Side-chain replacements in an antibody Fv directed at a Streptomyces DUF6881 protein

The target was a DUF6881 domain-containing protein from Streptomyces: MRYWKVRWHHEFAEEPIAIYSEIGPDDYETRRVEEFGDGRLGWADQDREHGGTSLAYTEFGDIEEVREQPEFSALVITEREFDAVWRRAVESS

The starting binder was an antibody Fv: VH: QVQLVQSGAEVKKPGASVKVSCKAFGYTSPLYGSHWVRQAPGQGLEWVGWIDIVEGKTNYAQKFQGRVTMTRDTSISTAYMELSRLRSDDTAVYYCARTFWSSNRFQIWGQGTMVTVSS VL: DIQMTQSPSSVSASVGDRVTIACRASESIRLRLNWYQQRPGKAPQLLIYAASKLYSGVPSRFSGSGSGTDFTLTINSLQPEDFATYYCQQSLRSPFTFGGGTKLEIK

Folding the sequences together gives this model.
Amino acid sequence: MRYWKVRWHHEFAEEPIAIYSEIGPDDYETRRVEEFGDGRLGWADQDREHGGTSLAYTEFGDIEEVREQPEFSALVITEREFDAVWRRAVESS
Amino acid sequence: QVQLVQSGAEVKKPGASVKVSCKAFGYTSPLYGSHWVRQAPGQGLEWVGWIDIVEGKTNYAQKFQGRVTMTRDTSISTAYMELSRLRSDDTAVYYCARTFWSSNRFQIWGQGTMVTVSS
Amino acid sequence: DIQMTQSPSSVSASVGDRVTIACRASESIRLRLNWYQQRPGKAPQLLIYAASKLYSGVPSRFSGSGSGTDFTLTINSLQPEDFATYYCQQSLRSPFTFGGGTKLEIK
Repeated sequence: MRYWKVRWHHEFAEEPIAIYSEIGPDDYETRRVEEFGDGRLGWADQDREHGGTSLAYTEFGDIEEVREQPEFSALVITEREFDAVWRRAVESS
Repeated sequence: QVQLVQSGAEVKKPGASVKVSCKAFGYTSPLYGSHWVRQAPGQGLEWVGWIDIVEGKTNYAQKFQGRVTMTRDTSISTAYMELSRLRSDDTAVYYCARTFWSSNRFQIWGQGTMVTVSS
Repeated sequence: DIQMTQSPSSVSASVGDRVTIACRASESIRLRLNWYQQRPGKAPQLLIYAASKLYSGVPSRFSGSGSGTDFTLTINSLQPEDFATYYCQQSLRSPFTFGGGTKLEIK
């Protein structure tokens, strides 16, 4: 399992400003939390979706490819860090 | 503000190929996926395929598999769709549409490129 | 492939009317449903994503509802500029198929 936090620097009100991903051994996303500029959280897993958030339909690549784009600030995070934001998202829904 | 500008109208004979370009203009906003959608005269919208601008991965509707090739040139923020072995029923307006990271909503559309295939 | 069926194929209505347009998916698409407006001679424009979320700049008279297989687009208090064709699209998985469209004519 890999865990990413990607900050997305933009001015679009309807798009998330931070994206948290749990990525399986097959490189497909298994859980996601999206944070919006107003503090709202969307989330998804393989069976459920909330707040307009859905899992990626393609596999994840190398985090360095994301970092090459100036609009993104990408970090590898821990399972514990991911689970904290996941619980907050699910509980606030 | 991001804008998508497509190449001009094309007239082709059956059996030829066409390559339509879609150039992104605007600030540093990333365009993650480039979708291509066509519309025959008087008809509805038909999804042709998609290319990931970052990694260049492609996915095509089965109907176009083997005839369509989607590419990109990230140095000039341009995506391309090439359709080969053209037939009269390929006559359509071809739109590019782009998505941001993590969404499958087609938020930004090009103006469309008319491709006419006639003998 | 996921088939998207829209109804009606066309509708005529007066300014100020309330119009509803239906979209049905051949299998559950959860909330992965978008609505687009296409004015004559123009590219489509996103109205609604995730079944019910209004895209930025879209007037509040537009709304969407539904989940799973049955979805609706509603226009409250129809305006002259709403003369257009409306398409639903599933965004669950490729091919990202569209409904056949609903042409809205304003009297």

Heavy- and light-chain residues carry the prefixes H: and L: and are numbered sequentially along each chain; unprefixed residues belong to the target. The site combined hydrophobic strand residues (Val6, Trp8, Ile19, Phe72), loops bearing Gly51, Gly52 and Tyr57, and many glutamates, including Glu15, Glu49, Glu59 and Glu65. All structures and outcomes were computed, and none was measured in a laboratory. Each round altered the template, meaning the best design so far.

(1) The first round put tyrosine in place of L:Lys53, which lay against Gly51 from CDR-L2. The variant's predicted grip on the target was tighter than before, and it became the template. The tyrosine covered Gly51 and Gly52 and hydrogen-bonded to the Gly51 backbone. Glycines leave the main chain exposed, and a flat ring probably suited that surface better than a flexible lysine.

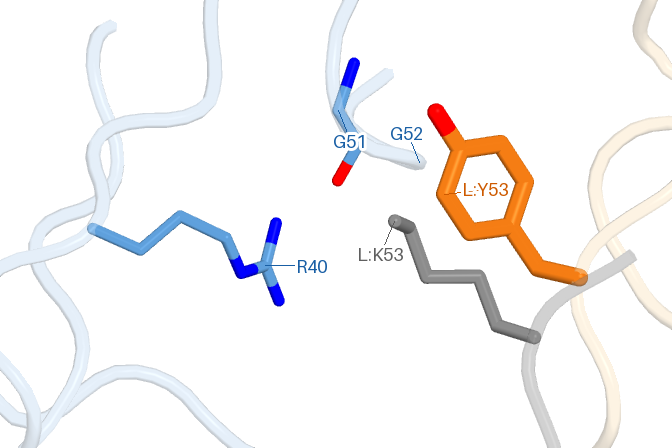
Tyrosine (new side chain, orange) in place of L:Lys53 (old, gray), with target residues Arg40, Gly51 and Gly52 in blue. Here and below, any dashes link polar atoms that lie close in one sampled model; the description keeps to bonds found in a majority of the models.

(2) The next variant carried arginine in place of H:Glu55, a CDR-H2 residue hydrogen-bonded to the Gly61 backbone. Modelled affinity increased relative to the template, and the replacement was kept. Arginine bonded to the backbone of Glu59 and Phe60 and formed a salt bridge with Glu65, suggesting that a positive charge better complemented this acidic stretch.

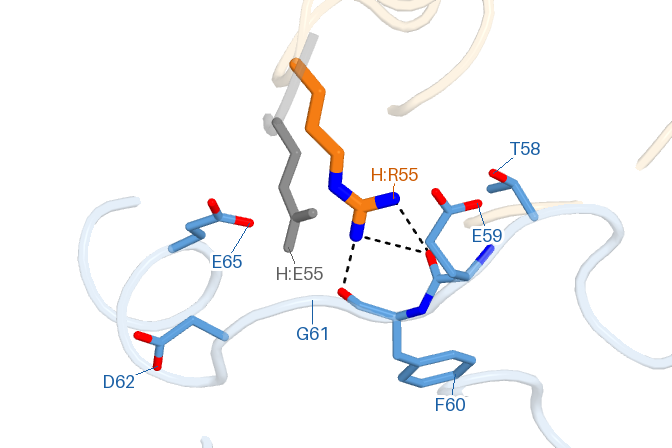
Arginine in place of H:Glu55, with Glu59, Phe60, Gly61 and Glu65.

(3) Asparagine was tried in place of L:Arg32, which rested on Glu49 and Ser54 from CDR-L1 and formed a salt bridge with the former. For this replacement, predicted binding was much higher, and it was carried forward. Asparagine hydrogen-bonded to Glu49, while L:Arg30 gained a bond to the Asp47 backbone and L:Tyr53 lost its bond to Gly51. A neutral residue may have relieved charge crowding beside L:Arg30, which had also paired with Glu49 in the starting design.

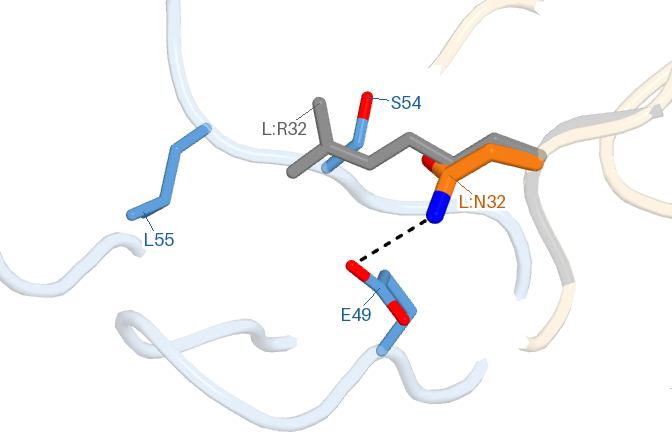
Asparagine in place of L:Arg32, with Glu49, Ser54 and Leu55.

(4) Valine was put in place of L:Tyr49, a framework residue that only grazed Glu14 and Gly52. With this change, the Fv was expected to bind far worse, and the template stood. Valine retained a marginal contact with Gly52, and L:Tyr55 gained a hydrogen bond to Glu15. These contacts did not explain so large a loss; the ring may have supported the neighbouring loops.

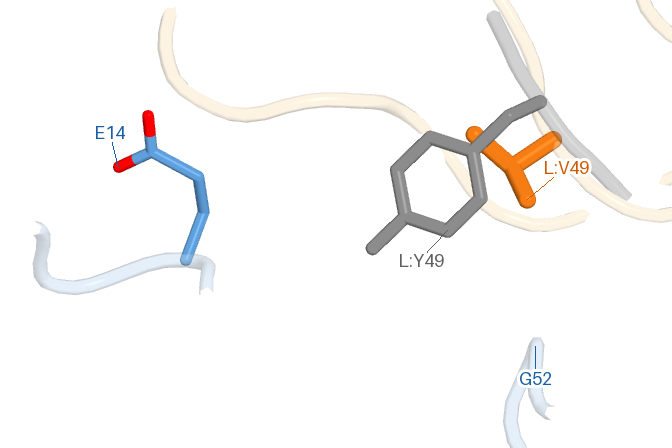
Valine in place of L:Tyr49, with Glu14 and Gly52.

(5) Glutamate was evaluated in place of H:Trp101, which nestled against Val6, Trp8, Ile19, Val66 and Phe72 from CDR-H3. This binder was predicted to bind much more weakly than the template and was set aside. Glutamate still touched Trp8 and Ile19 and paired with Arg32, but sat near the like charge of Glu34. The salt bridge apparently could not offset that repulsion and the lost hydrophobic packing.

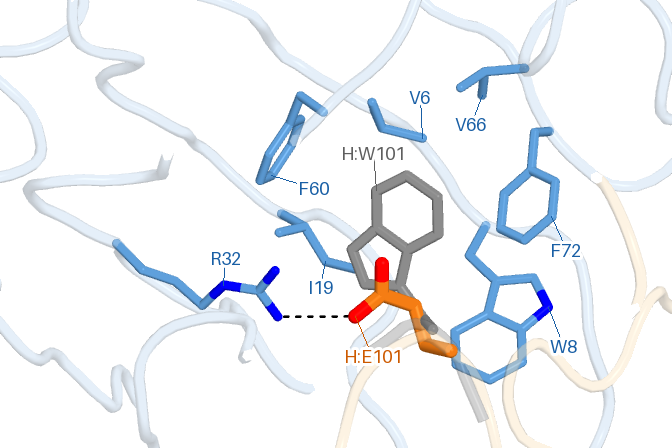
Glutamate in place of H:Trp101, with Val6, Trp8, Ile19, Arg32, Val66 and Phe72.

(6) Phenylalanine was introduced in place of L:Tyr53, which covered Gly51 and Gly52. The modelled grip was neither tighter nor looser, so tyrosine stayed. Phenylalanine covered the same glycines, implying that the ring mattered more than its hydroxyl.

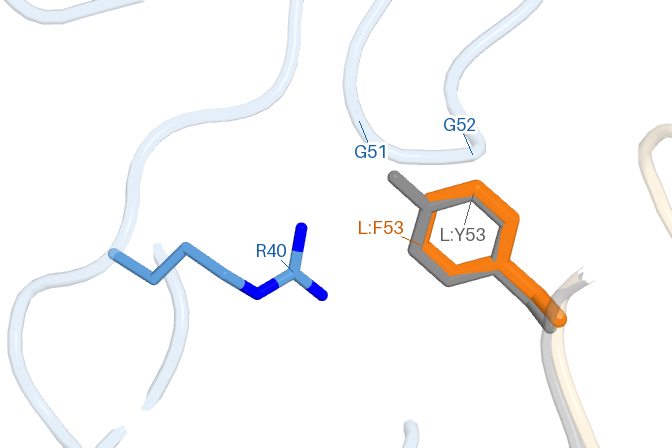
Phenylalanine in place of L:Tyr53, with Arg40, Gly51 and Gly52.

(7) This variant had leucine in place of L:Ser94, a CDR-L3 residue without a consistent target contact. Computed affinity rose, and the variant became the template. Leucine packed against Tyr57, plausibly giving that ring a better nonpolar partner. Elsewhere, H:Ser29, H:Tyr32 and H:Ser102 gained contacts, whereas H:Trp50 released Tyr57 and H:Arg55 released Glu59, so the effect may not have been wholly local.

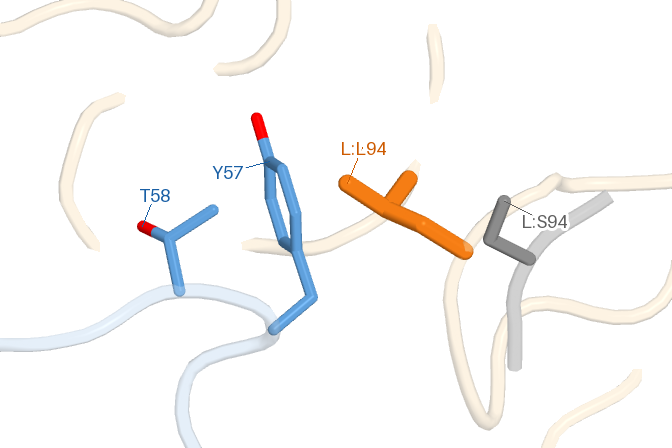
Leucine in place of L:Ser94, with Tyr57 and Thr58.

(8) Threonine was tried in place of H:Ser103, which brushed Tyr57 from CDR-H3. Predicted binding held steady, and serine was retained. Threonine made only glancing contact with Glu15 and Tyr57, so its extra methyl group seemed to add little.

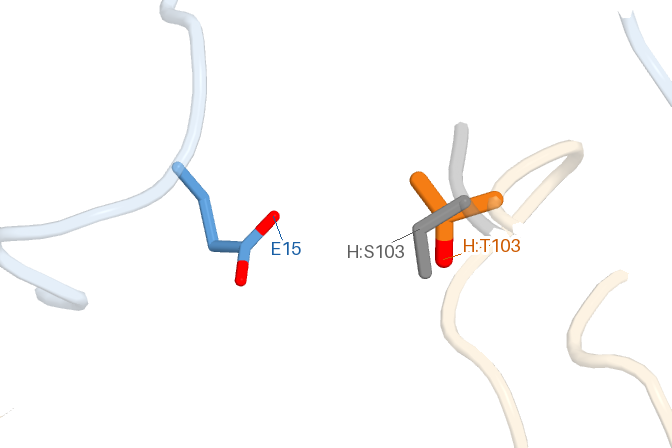
Threonine in place of H:Ser103, with Glu15.

(9) Phenylalanine in place of L:Tyr53, still lying on Gly51 and Gly52, was revisited in the template containing L:Leu94. The Fv was expected to bind equally well, and the template was unchanged. The new ring met both glycines, again suggesting a dispensable hydroxyl.

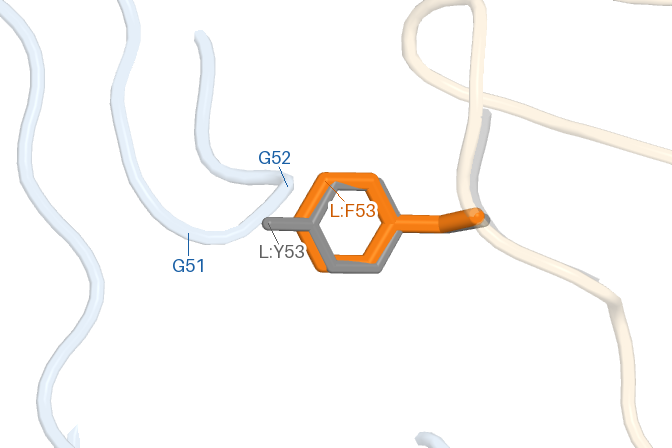
Phenylalanine in place of L:Tyr53, with Gly51 and Gly52.

(10) Asparagine was evaluated in place of H:Lys57, a CDR-H2 residue that leaned on Glu59 and formed a salt bridge with it. This binder was predicted to bind about as strongly as the template and was not adopted. Asparagine scarcely reached Glu59. The lost bridge had probably contributed little, as is common where water competes for charged groups.

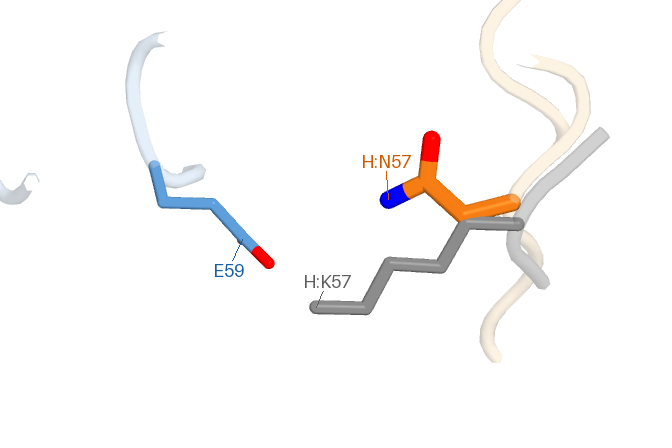
Asparagine in place of H:Lys57, with Glu59.

(11) Proline was put in place of L:Tyr55, which at this stage only skimmed Glu14 from CDR-L2. The computed grip was much as before, and tyrosine remained. Proline touched Glu14 just as lightly, and H:Gln107 lost its hydrogen bond to Glu15. Neither that bond nor the ring appeared essential.

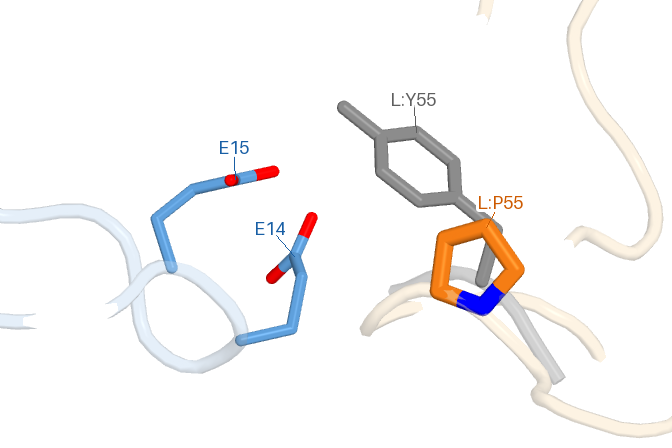
Proline in place of L:Tyr55, with Glu14 and Glu15.

(12) The next variant carried asparagine in place of H:Ser29, which hydrogen-bonded to Glu71 from CDR-H1. Modelled affinity roughly matched that of the template, which was retained. Asparagine preserved the bond and packed against Gln69 and Glu71, while H:Tyr32 traded Trp8 for Glu71. Gains and losses may have cancelled.

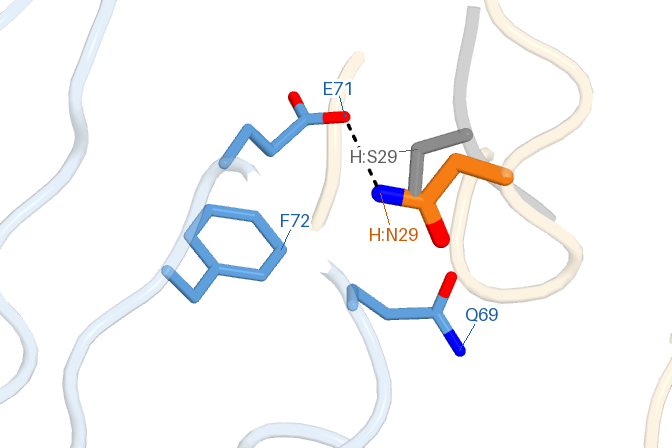
Asparagine in place of H:Ser29, with Gln69, Glu71 and Phe72.

(13) Tyrosine was tried in place of L:Asn32, then hydrogen-bonded to Glu49 and Ser54. For this replacement, predicted binding was level, and asparagine stayed. Tyrosine lay against both residues and bonded to Glu49 and the Leu55 backbone. Since small and large neutral donors fared alike, arginine's drawback here was more plausibly charge than bulk.

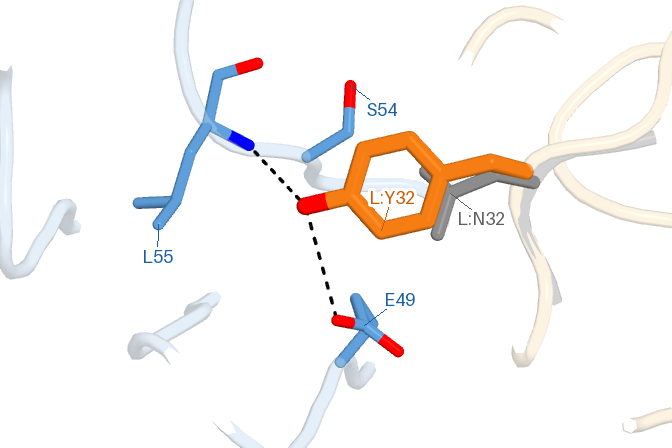
Tyrosine in place of L:Asn32, with Glu49, Ser54 and Leu55.

(14) Leucine was introduced in place of L:Tyr49, still in faint contact with Glu14 and Gly52. So altered, the Fv was expected to bind far worse, and the replacement was discarded. Leucine found no lasting target contact, and the binder shifted on the target, with CDR-H1 losing contacts to Gln69 and Glu71 and H:Arg105 pairing with Glu49. Together with the valine result, this suggested a structural role for tyrosine that branched aliphatic residues could not fill.

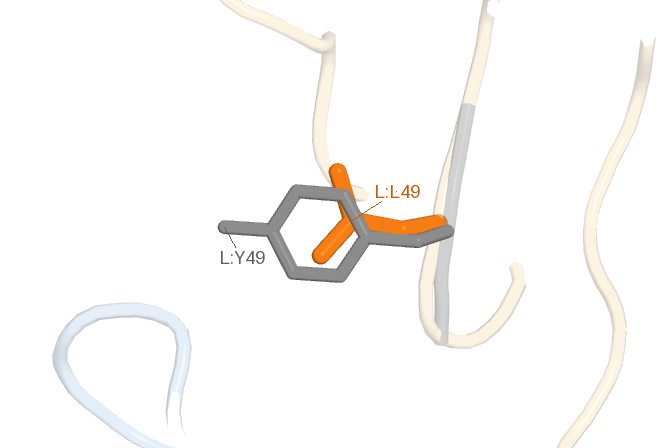
Leucine in place of L:Tyr49, with the old binder laid onto the new pose and no target residue near enough to draw.

(15) Serine was evaluated in place of H:Trp50, which rested on Thr58 from CDR-H2. This binder was computed to bind about as strongly as the template, which stood. Serine had no persistent target contact. The tryptophan may have been expendable because, in this template, it no longer packed against Tyr57.

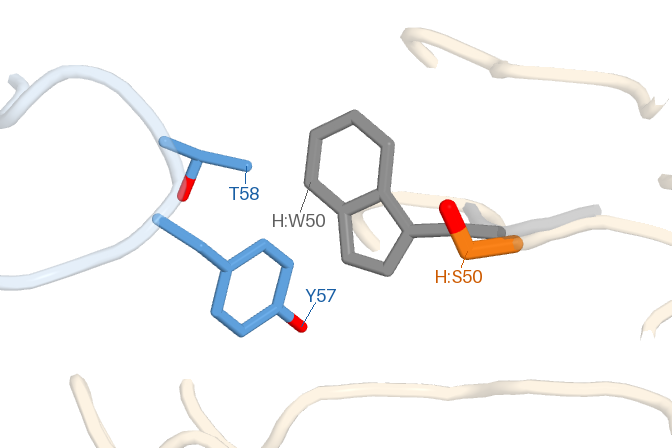
Serine in place of H:Trp50, with Tyr57 and Thr58.

(16) Threonine was put in place of H:Ser102, a CDR-H3 residue that touched Ile19 and bonded to Arg32 through its own backbone. The predicted grip was essentially unchanged, and serine was kept. Threonine hydrogen-bonded to Arg32 and packed against Ala56 and Phe60, apparently an even exchange.

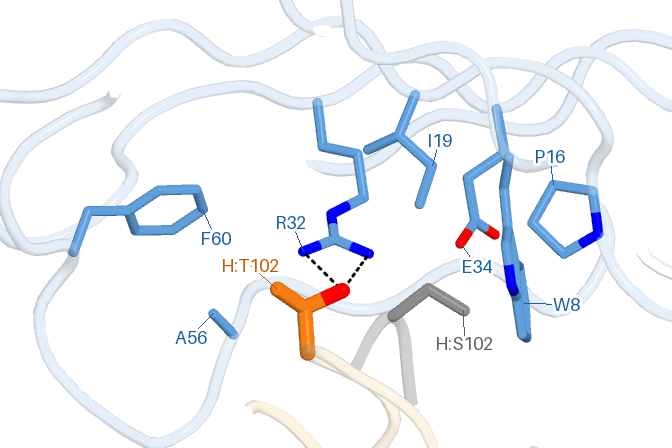
Threonine in place of H:Ser102, with Ile19, Arg32, Ala56 and Phe60.

The best design was that of round 7, combining L:Tyr53, H:Arg55, L:Asn32 and L:Leu94. It was predicted to bind far better than the starting Fv, and its interface was modelled with confidence.

Its sequence was: VH: QVQLVQSGAEVKKPGASVKVSCKAFGYTSPLYGSHWVRQAPGQGLEWVGWIDIVRGKTNYAQKFQGRVTMTRDTSISTAYMELSRLRSDDTAVYYCARTFWSSNRFQIWGQGTMVTVSS VL: DIQMTQSPSSVSASVGDRVTIACRASESIRLNLNWYQQRPGKAPQLLIYAASYLYSGVPSRFSGSGSGTDFTLTINSLQPEDFATYYCQQSLRLPFTFGGGTKLEIK

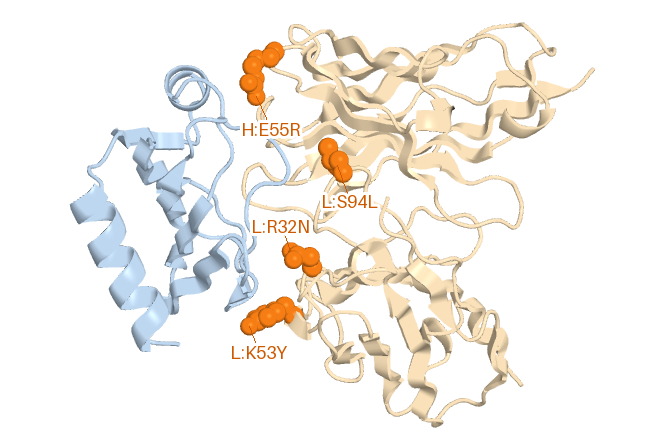
The final complex, with the target pale blue, the binder pale orange and side chains differing from the start as orange spheres.

Overall, the predictions favored a large hydrophobic side chain at H:101, where tryptophan finally met Val6, Ile19, Phe60 and Phe72. Beside it, H:Phe100 covered Trp8 and Phe12 and H:Arg105 paired with Glu15, although neither was varied. They also favored an aromatic ring at L:53 over the glycines, a nonpolar residue at L:94 against Tyr57, a positive charge at H:55 near Glu65, and a neutral hydrogen-bond donor at L:32 facing Glu49. Positions H:29, H:50, H:57, H:102, H:103 and L:55 each tolerated the one alternative tried.

The predictions argued against an acid at H:101 and against valine or leucine in place of L:Tyr49, despite that residue's sparse contacts. Nor did this acidic site reward every positive charge: the salt bridge from H:Lys57 appeared dispensable, and predicted binding was much stronger with a neutral donor than with arginine at L:32.